# Nanobody substitutions against a thioredoxin

The target is thiol reductase thioredoxin from Oceanospirillaceae.

Target sequence: MDNTDIRLSSNGHSYPQPLAVAWFSARWCAPCKQLAPIIDRIKSAYQDRLHIEKIDVDDQPELAAEFGVRAVPTLVLISRKKVLSFTVGATPYSELSQWIDRYLDESGN

Starting nanobody, numbered sequentially rather than by an antibody scheme: DVQLQESGGGLVQAGGSLRLSCAASGSVDDFLALGWWRQAPGKEREFVARIFDLDRITLADSVKGRFTISIDSAENTLALQMNRLKPEDTAVYYCFAFEYRQYWGQGTQVTVSS

A model of the two together, with the target as the first chain:
């Protein structure tokens, strides 16, 4: 199987992502489950303009601590090694979309 | 798109030393976090050491004073110097990197005999 398919080129080399969301979550977290379908809508709406990386705080407690994450779910906006903003708790789609849009213009335009 | 490759594992007697290296296909200077994790047979993967933002170093309590984490910019590698090794350090050691995605290496076996 050839490991150089077009999927790798599209994800890794041709279009670096200017904005990412680190989504701190936990398996025991009911509000995190409520947020999941909202995150799916965000993924569909923003496609390659935004990367969402799910981070389990039980698997990566030290990474969560470095970002100052004290509760789950927490979403952290990151661009070019900088934390731009964060939001805590299950947040409705419209609020998340507005939050992301604010920083899309600052990070990638 | 980032690939991580560990090296330097092997068999060593208790009290001995090993140096692990992790080569990255991208620049090590571009990552927000770089580190080492390990997994012993039948146990969960556990944190060993991390450098955050090329500056802030954190070590697990079990390895403080014995392990040193560093970046070699000339070789573009993350290193883990392991001294005074104990049988309980026996594990597969994984290189970890975070920029906006989490990247893991394939792992390198470290075996410490008593």
């Amino acid at each position: 199987m050839d490991n150089t398919d077009i999927r790798l080129s599209s994800n890794g080399h041709s279009y670096p992502q200017p904005l990412a969301v680190a989504w701190f979550s936990a398996r025991w977290c009911a509000p995190c489950k409520q947020l999941a379908p909202i995150i799916d809508r965000i993924k569909s709406a923003y496609q390659d303009r935004l990367h969402i990386e799910k981070i389990d705080v039980d698997d990566q407690p030290e990474l969560a601590a470095e970002f100052g994450v004290r509760a789950v779910p927490t979403l952290v906006l990151i661009s070019r090694k900088k934390v731009l903003s964060f939001t805590v708790g299950a947040t409705p789609y419209s609020e998340l979309s507005q939050w992301i849009d604010r920083y899309l213009d600052e990070s990638g335009n | 798109d980032v690939q991580l490759q560990e090296s330097g594992g092997g068999l060593v007697q208790a009290g001995g030393s090993l140096r692990l290296s992790c080569a990255a296909s991208g620049s090590v200077d571009d990552f927000l976090a770089l580190g080492w994790w390990r997994q012993a047979p039948g146990k969960e993967r556990e944190f060993v050491a991390r450098i955050f933002d090329l500056d802030r170093i954190t070590l697990a309590d079990s390895v403080k004073g014995r392990f040193t984490i560093s970046i070699d910019s000339a070789e573009n590698t993350l290193a883990l110097q392991m001294n005074r090794l104990k049988p309980e350090d026996t594990a597969v050691y994984y290189c970890f990197a975070f920029e906006y995605r989490q990247y893991w290496g394939q792992g390198t076996q470290v075996t410490v005999s008593s």

None of these binders has been made or assayed; all structures and binding effects are predictions.

## CDR3 and CDR1 at the interface

Problem. The binder's Phe96, in CDR3, rests against the target's Gln60. If we swap in F96Y, does the predicted hold on the target change?

Solution. Not really, so the starting design remains the parent. Tyr96 keeps the same contact, suggesting that the ring is what counts and the hydroxyl adds little.

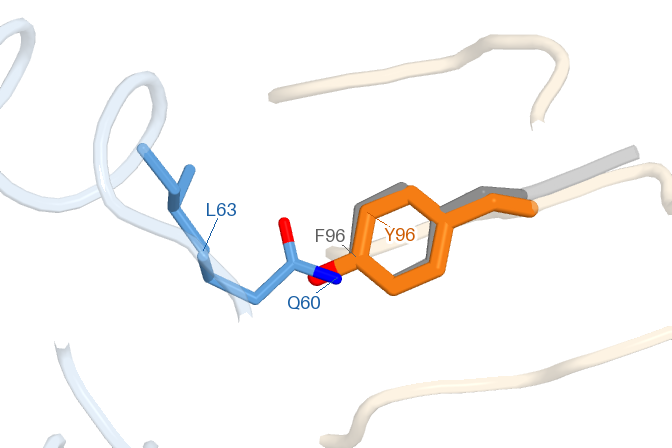
F96Y beside target Gln60 and Leu63, with the old side chain gray, the new one orange and target residues blue. Only one of the repeated predictions is pictured each time, with dashes for its possible hydrogen bonds; a bond that most other predictions lack is treated as absent in the text.

Problem. The binder's Phe31 (CDR1) grazes target Lys81, while Arg101 (CDR3) lies against target His51 and Glu53. Is F31L/R101S harmful or helpful?

Solution. Neither, by prediction, and the parent stays. Leu31 still only brushes Lys81, and Ser101 trades arginine's packing for a hydrogen bond to His51. Neither large side chain seems essential here, although opposing effects could cancel.

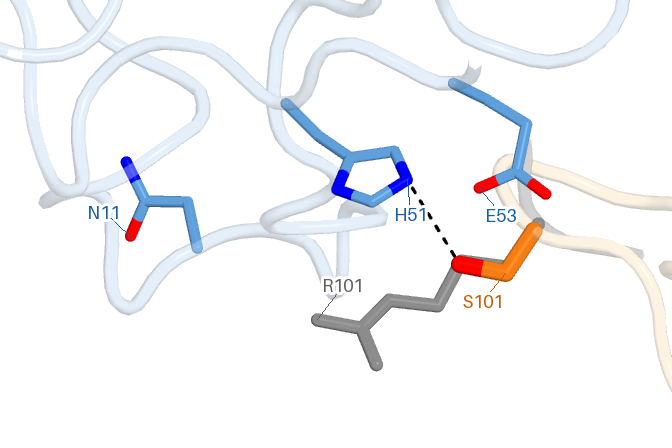
R101S with target Asn11, His51 and Glu53.

Problem. The binder's Leu32, in CDR1, touches target Phe67. Suppose we introduce L32W: what happens to binding?

Solution. Predicted binding rises sharply, and this variant becomes the parent. Trp32 keeps Phe67 and also reaches target Lys81, Lys82 and Val83. The binder's Phe31 gains a backbone hydrogen bond to Lys81, while its Arg50 stops packing against target Glu66. The longer side chain probably fills a largely nonpolar space between helix and strand that leucine cannot span.

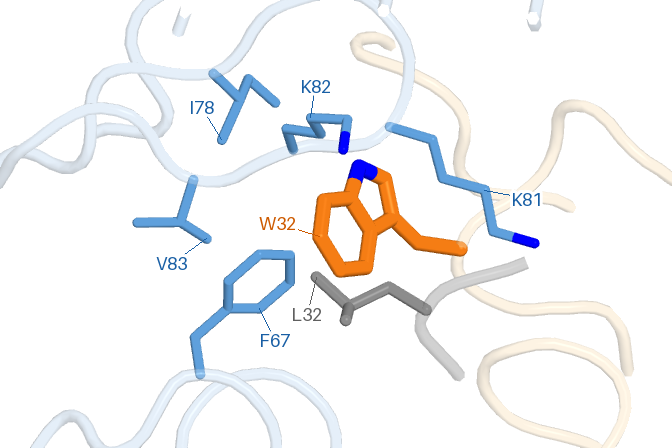
L32W among target Phe67, Ile78, Lys81, Lys82 and Val83.

Problem. Next to the binder's Trp32, with its contacts to target Phe67 and Lys81 through Val83, Ala33 skims target Leu63. Does W32L/A33S hold on any differently?

Solution. Yes, its modelled hold is weaker, so the parent is kept. Leu32 reaches only Phe67 and Lys81, and Ser33 still skims Leu63. The Phe31 hydrogen bond disappears as Arg50 returns to Glu66. Undoing the tryptophan is the likely cause, though serine's share is not isolated.

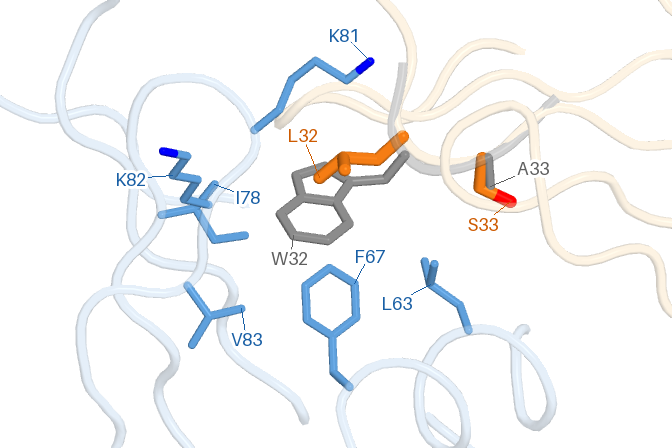
W32L/A33S with target Leu63, Phe67 and Lys81 through Val83.

## The target's helix and neighboring strand

Problem. The binder's Phe52, in CDR2, lies on Glu66 and Phe67 of a target helix. Does F52L help or harm?

Solution. It harms predicted binding and is dropped. Leu52 touches target Glu62 instead, and the binder's Phe31 loses its hydrogen bond to target Lys81. Being hydrophobic is apparently not enough; a flat ring may fit better against Phe67.

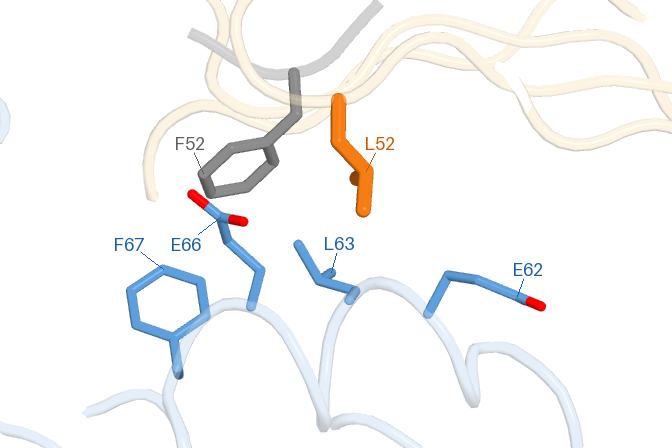
F52L with target Glu62, Leu63, Glu66 and Phe67.

Problem. The binder's Tyr100, in CDR3, covers target Pro18, Ala20 and His51. What happens to binding with Y100A?

Solution. Computed binding decreases, and the parent stands. Ala100 makes a backbone hydrogen bond to His51 but loses the packing. A methyl group is presumably too small to cover this patch.

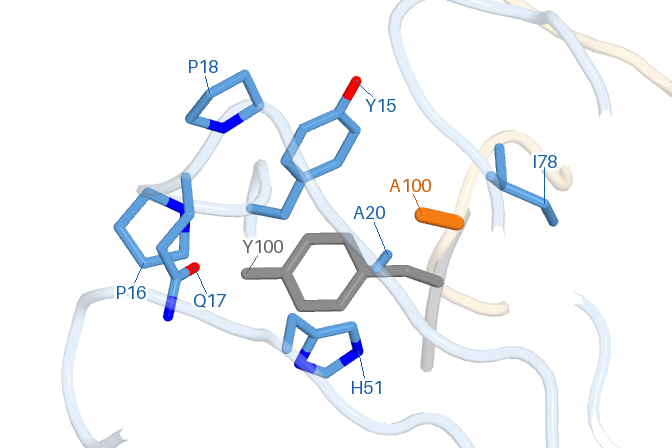
Y100A near target Pro18, Ala20 and His51.

Problem. In the parent, Phe52 contacts target Glu66 and Phe67, and Arg101 contacts target His51. If we swap in F52Y/R101Y, does the hold change?

Solution. Yes, it is predicted to be far weaker, and the variant is discarded. No reliable bound arrangement emerges, so contacts cannot explain the loss. Either tyrosine, or the pair, could be responsible.

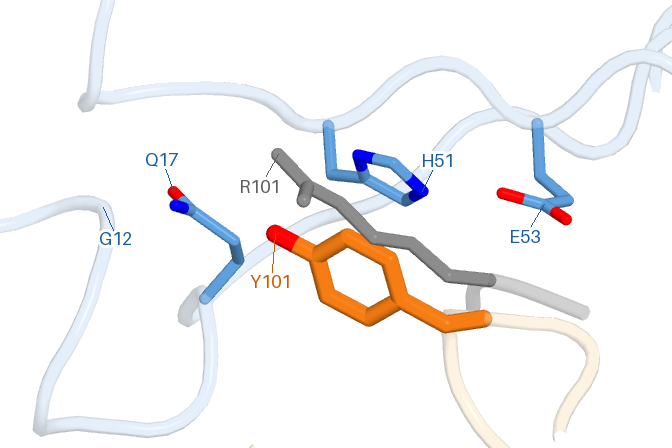
R101Y with target Gly12, Gln17, His51 and Glu53.

Problem. The binder's Arg50, in CDR2, leans on target Glu62. Is R50H harmful or helpful?

Solution. Very harmful in this parent, according to the prediction, so arginine stays. The model cannot place the variant on the target with confidence. Removing a positive charge beside an acidic helix may contribute, but there are no dependable contacts to confirm it.

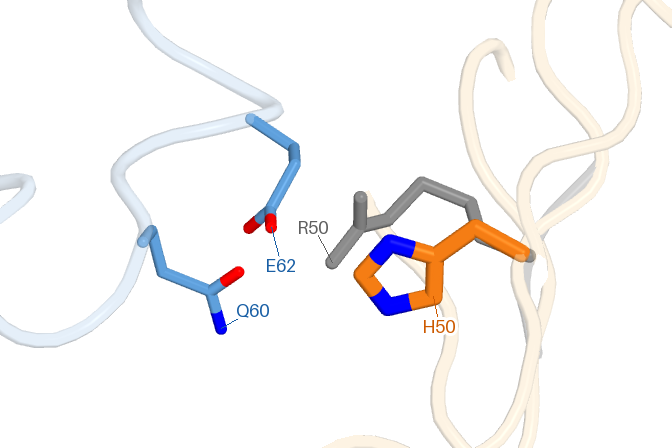
R50H near target Gln60 and Glu62, with the variant laid onto the parent's pose.

Problem. Return to the binder's Phe52, seated on target Glu66 and Phe67. What does F52H do to binding?

Solution. Predicted binding falls, leaving the parent in place. His52 packs against Glu66 and hydrogen-bonds to it, but lets go of Phe67. As with leucine, the loss accompanies a missing Phe67 contact, which the new polar bond apparently cannot replace.

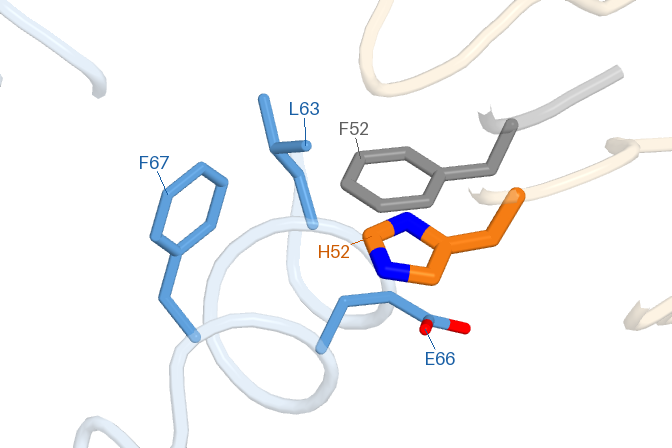
F52H beside target Leu63, Glu66 and Phe67.

Problem. The binder's Gln102, in CDR3, packs against target Glu53, hydrogen-bonds to it through both backbone and side chain, and also bonds to the backbone of target Lys54. Does Q102R hold on any differently?

Solution. Yes, the expected hold is much weaker, and the substitution is rejected. No trustworthy pose is found, so the reason is uncertain. Arginine might seem a natural partner for Glu53, but it is longer and lacks the amide that both donates and accepts hydrogen bonds along this strand.

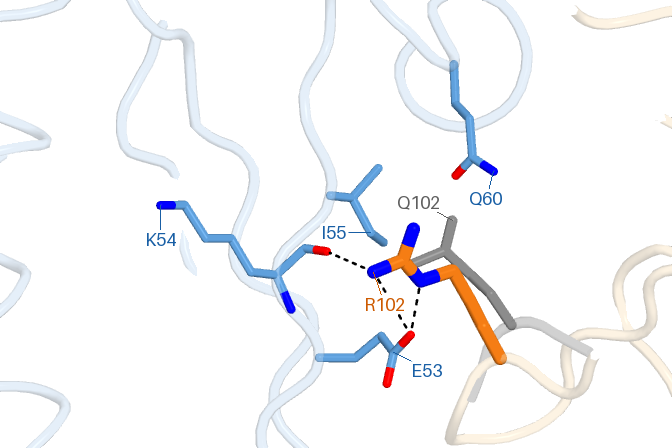
Q102R with target Glu53, Lys54, Ile55 and Gln60.

## Around Glu62, Phe67 and Gln17 of the target

Problem. The binder's Thr58 (CDR2) has no stable target contact, and Glu99 (CDR3) only grazes target Gln17 and Ile78. Is T58K/E99L harmful or helpful?

Solution. Helpful, the model indicates, and both substitutions enter the new parent. Lys58 packs against target Glu62, Leu99 settles on Gln17, and the binder's Arg50 regains its packing on target Glu66. Lysine plausibly suits the acidic helix, and leucine is easier to bury than glutamate, but this variant cannot divide the credit.

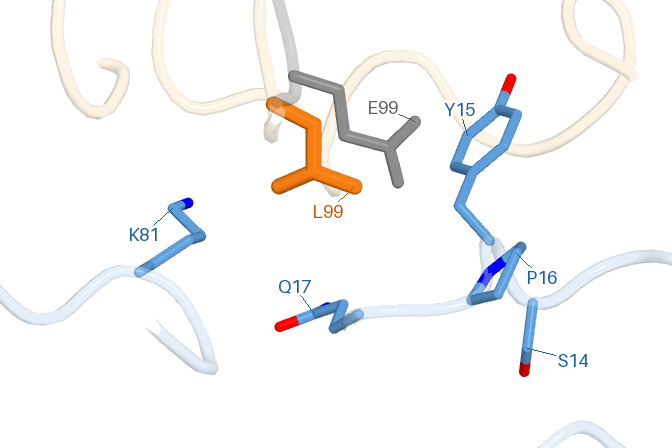
E99L with target Tyr15, Pro16, Gln17 and Lys81.

Problem. The parent now has Lys58 on target Glu62, alongside Phe52 on target Glu66 and Phe67. Suppose we introduce F52N/K58N: how does binding respond?

Solution. Predicted binding drops steeply, and neither substitution is kept. Asn52 hydrogen-bonds to Glu66 but leaves Phe67, while Asn58 finds no lasting partner. Glu66 loses its packing with the binder's Arg50 and its salt bridge with Arg56, and now sits near the binder's like-charged Asp53. New packing of Asp53 on target Lys81 and Tyr100 on target Gln17 does not compensate. Together, the substitutions seem to unsettle CDR2 on the helix.

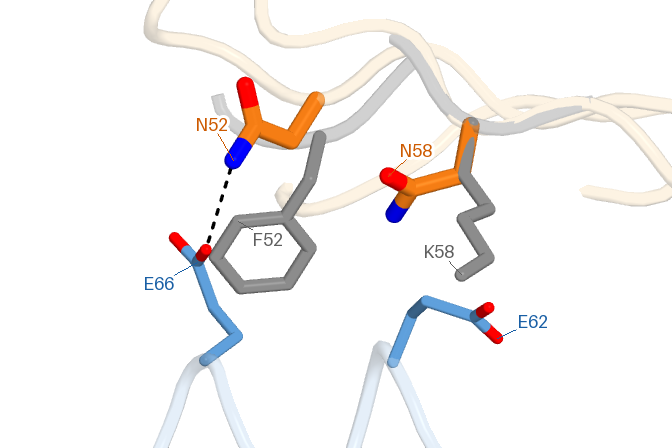
F52N/K58N near target Glu62 and Glu66, with the parent laid onto the variant's pose.

Problem. The binder's Trp32 currently touches target Phe67, Ile78, Lys81, Lys82 and Val83. If we swap in W32M, is the hold any different?

Solution. It is predicted to be much the same, and tryptophan stays. Met32 keeps Phe67, Ile78 and Lys81 but gives up Lys82, Val83 and the neighboring Phe31 hydrogen bond. Those extras therefore look dispensable. Nonpolar reach, perhaps toward Ile78, may matter more here than aromaticity.

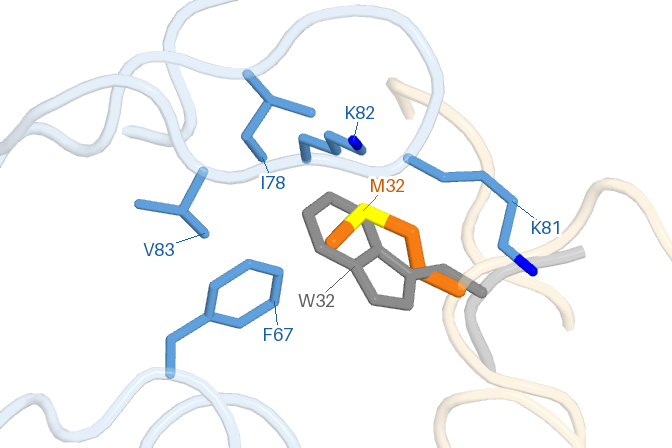
W32M among target Phe67, Ile78, Lys81, Lys82 and Val83.

Problem. In the present parent, Arg50 forms salt bridges with target Glu62 and Glu66 and packs against the latter. Is R50H harmful or helpful in this setting?

Solution. Helpful, by prediction, and the variant becomes the parent. His50 packs against both glutamates and hydrogen-bonds to Glu66. The same substitution fared very badly before T58K/E99L. One possibility is that Lys58 now supplies positive charge near Glu62, freeing position 50 for a compact polar ring.

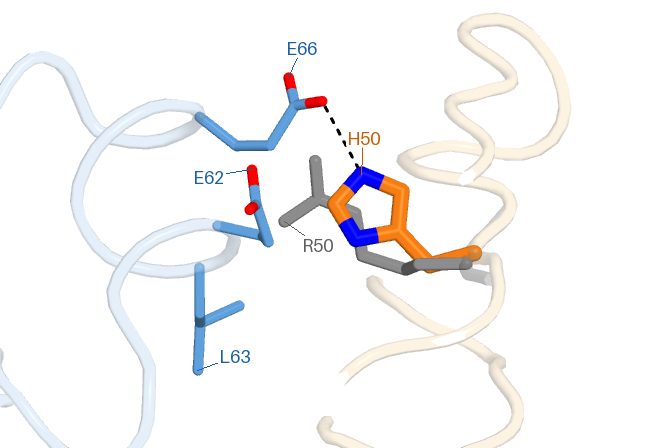
R50H beside target Glu62, Leu63 and Glu66.

## CDR3 beside the target's loops

Problem. The binder's Phe96 still rests on target Gln60. What happens to binding if F96Q is introduced?

Solution. Modelled binding decreases, so phenylalanine stays. Gln96 hydrogen-bonds to Gln60 instead of packing on it, and the binder's Gln102 loses its bond to the target's Lys54 backbone. Since tyrosine was tolerated, this position appears to favor a ring over a polar partner.

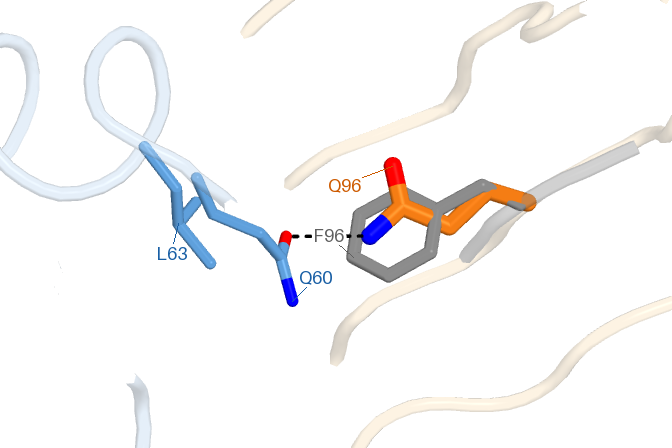
F96Q with target Gln60 and Leu63.

Problem. The binder's Leu99 now contacts target Tyr15, Gln17 and Lys81. Does reverting it with L99E change the hold?

Solution. Not appreciably in the prediction, and the parent keeps leucine. Glu99 merely brushes target Ile78. The binder's Val2, Asp30 and Phe31 all leave Tyr15, while its Asp29 gains a backbone hydrogen bond to Lys81. The Tyr15 contacts thus seem optional. This hints that Lys58 drove the earlier paired gain, although the parent has since acquired His50.

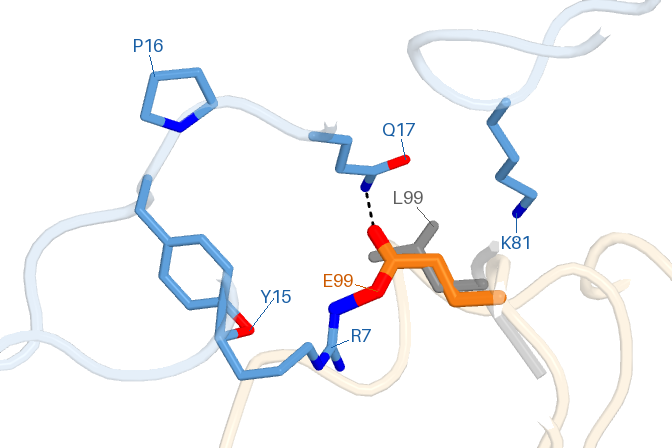
L99E with target Tyr15, Pro16, Gln17 and Lys81.

## What the target wants

The best design overall carries L32W/R50H/T58K/E99L. It is predicted to bind far better than the starting nanobody, with a confidently modelled interface.

Final sequence: DVQLQESGGGLVQAGGSLRLSCAASGSVDDFWALGWWRQAPGKEREFVAHIFDLDRIKLADSVKGRFTISIDSAENTLALQMNRLKPEDTAVYYCFAFLYRQYWGQGTQVTVSS

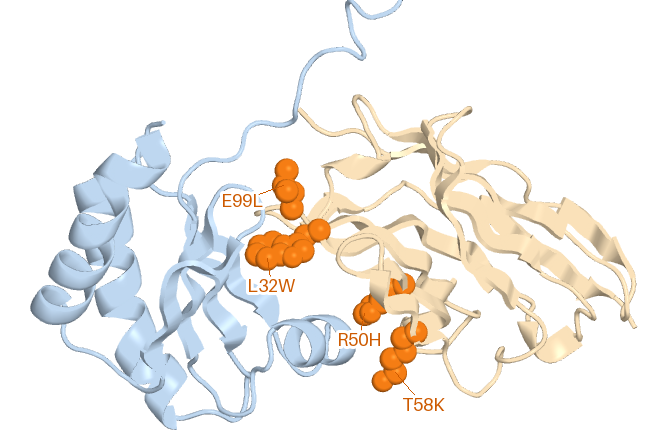
The final complex, with the target pale blue, the binder pale orange and side chains that differ from the start as orange spheres.

The predictions favor nonpolar coverage of the target's Phe67: tryptophan or methionine at binder position 32, and phenylalanine at 52. The binder's Phe98, never varied, also lies on target Ile55, Leu63, Phe67 and Ile78.

Facing the target's Glu62 and Glu66, they favor the binder's Lys58 and His50 alongside the untested Arg56, with histidine helping only after T58K/E99L. In CDR3, they favor an aromatic ring at 96 against target Gln60, tyrosine at 100 over target Pro18, Ala20 and His51, and glutamine at 102 along target Glu53 and Lys54. Binder positions 31, 99 and 101 look more permissive, though tyrosine at 101 remains suspect.

The changes to avoid, on these predictions, are shrinking binder residues 32 or 100, replacing Phe52, putting arginine at 102, and trading a well-packed phenylalanine for a lone hydrogen bond.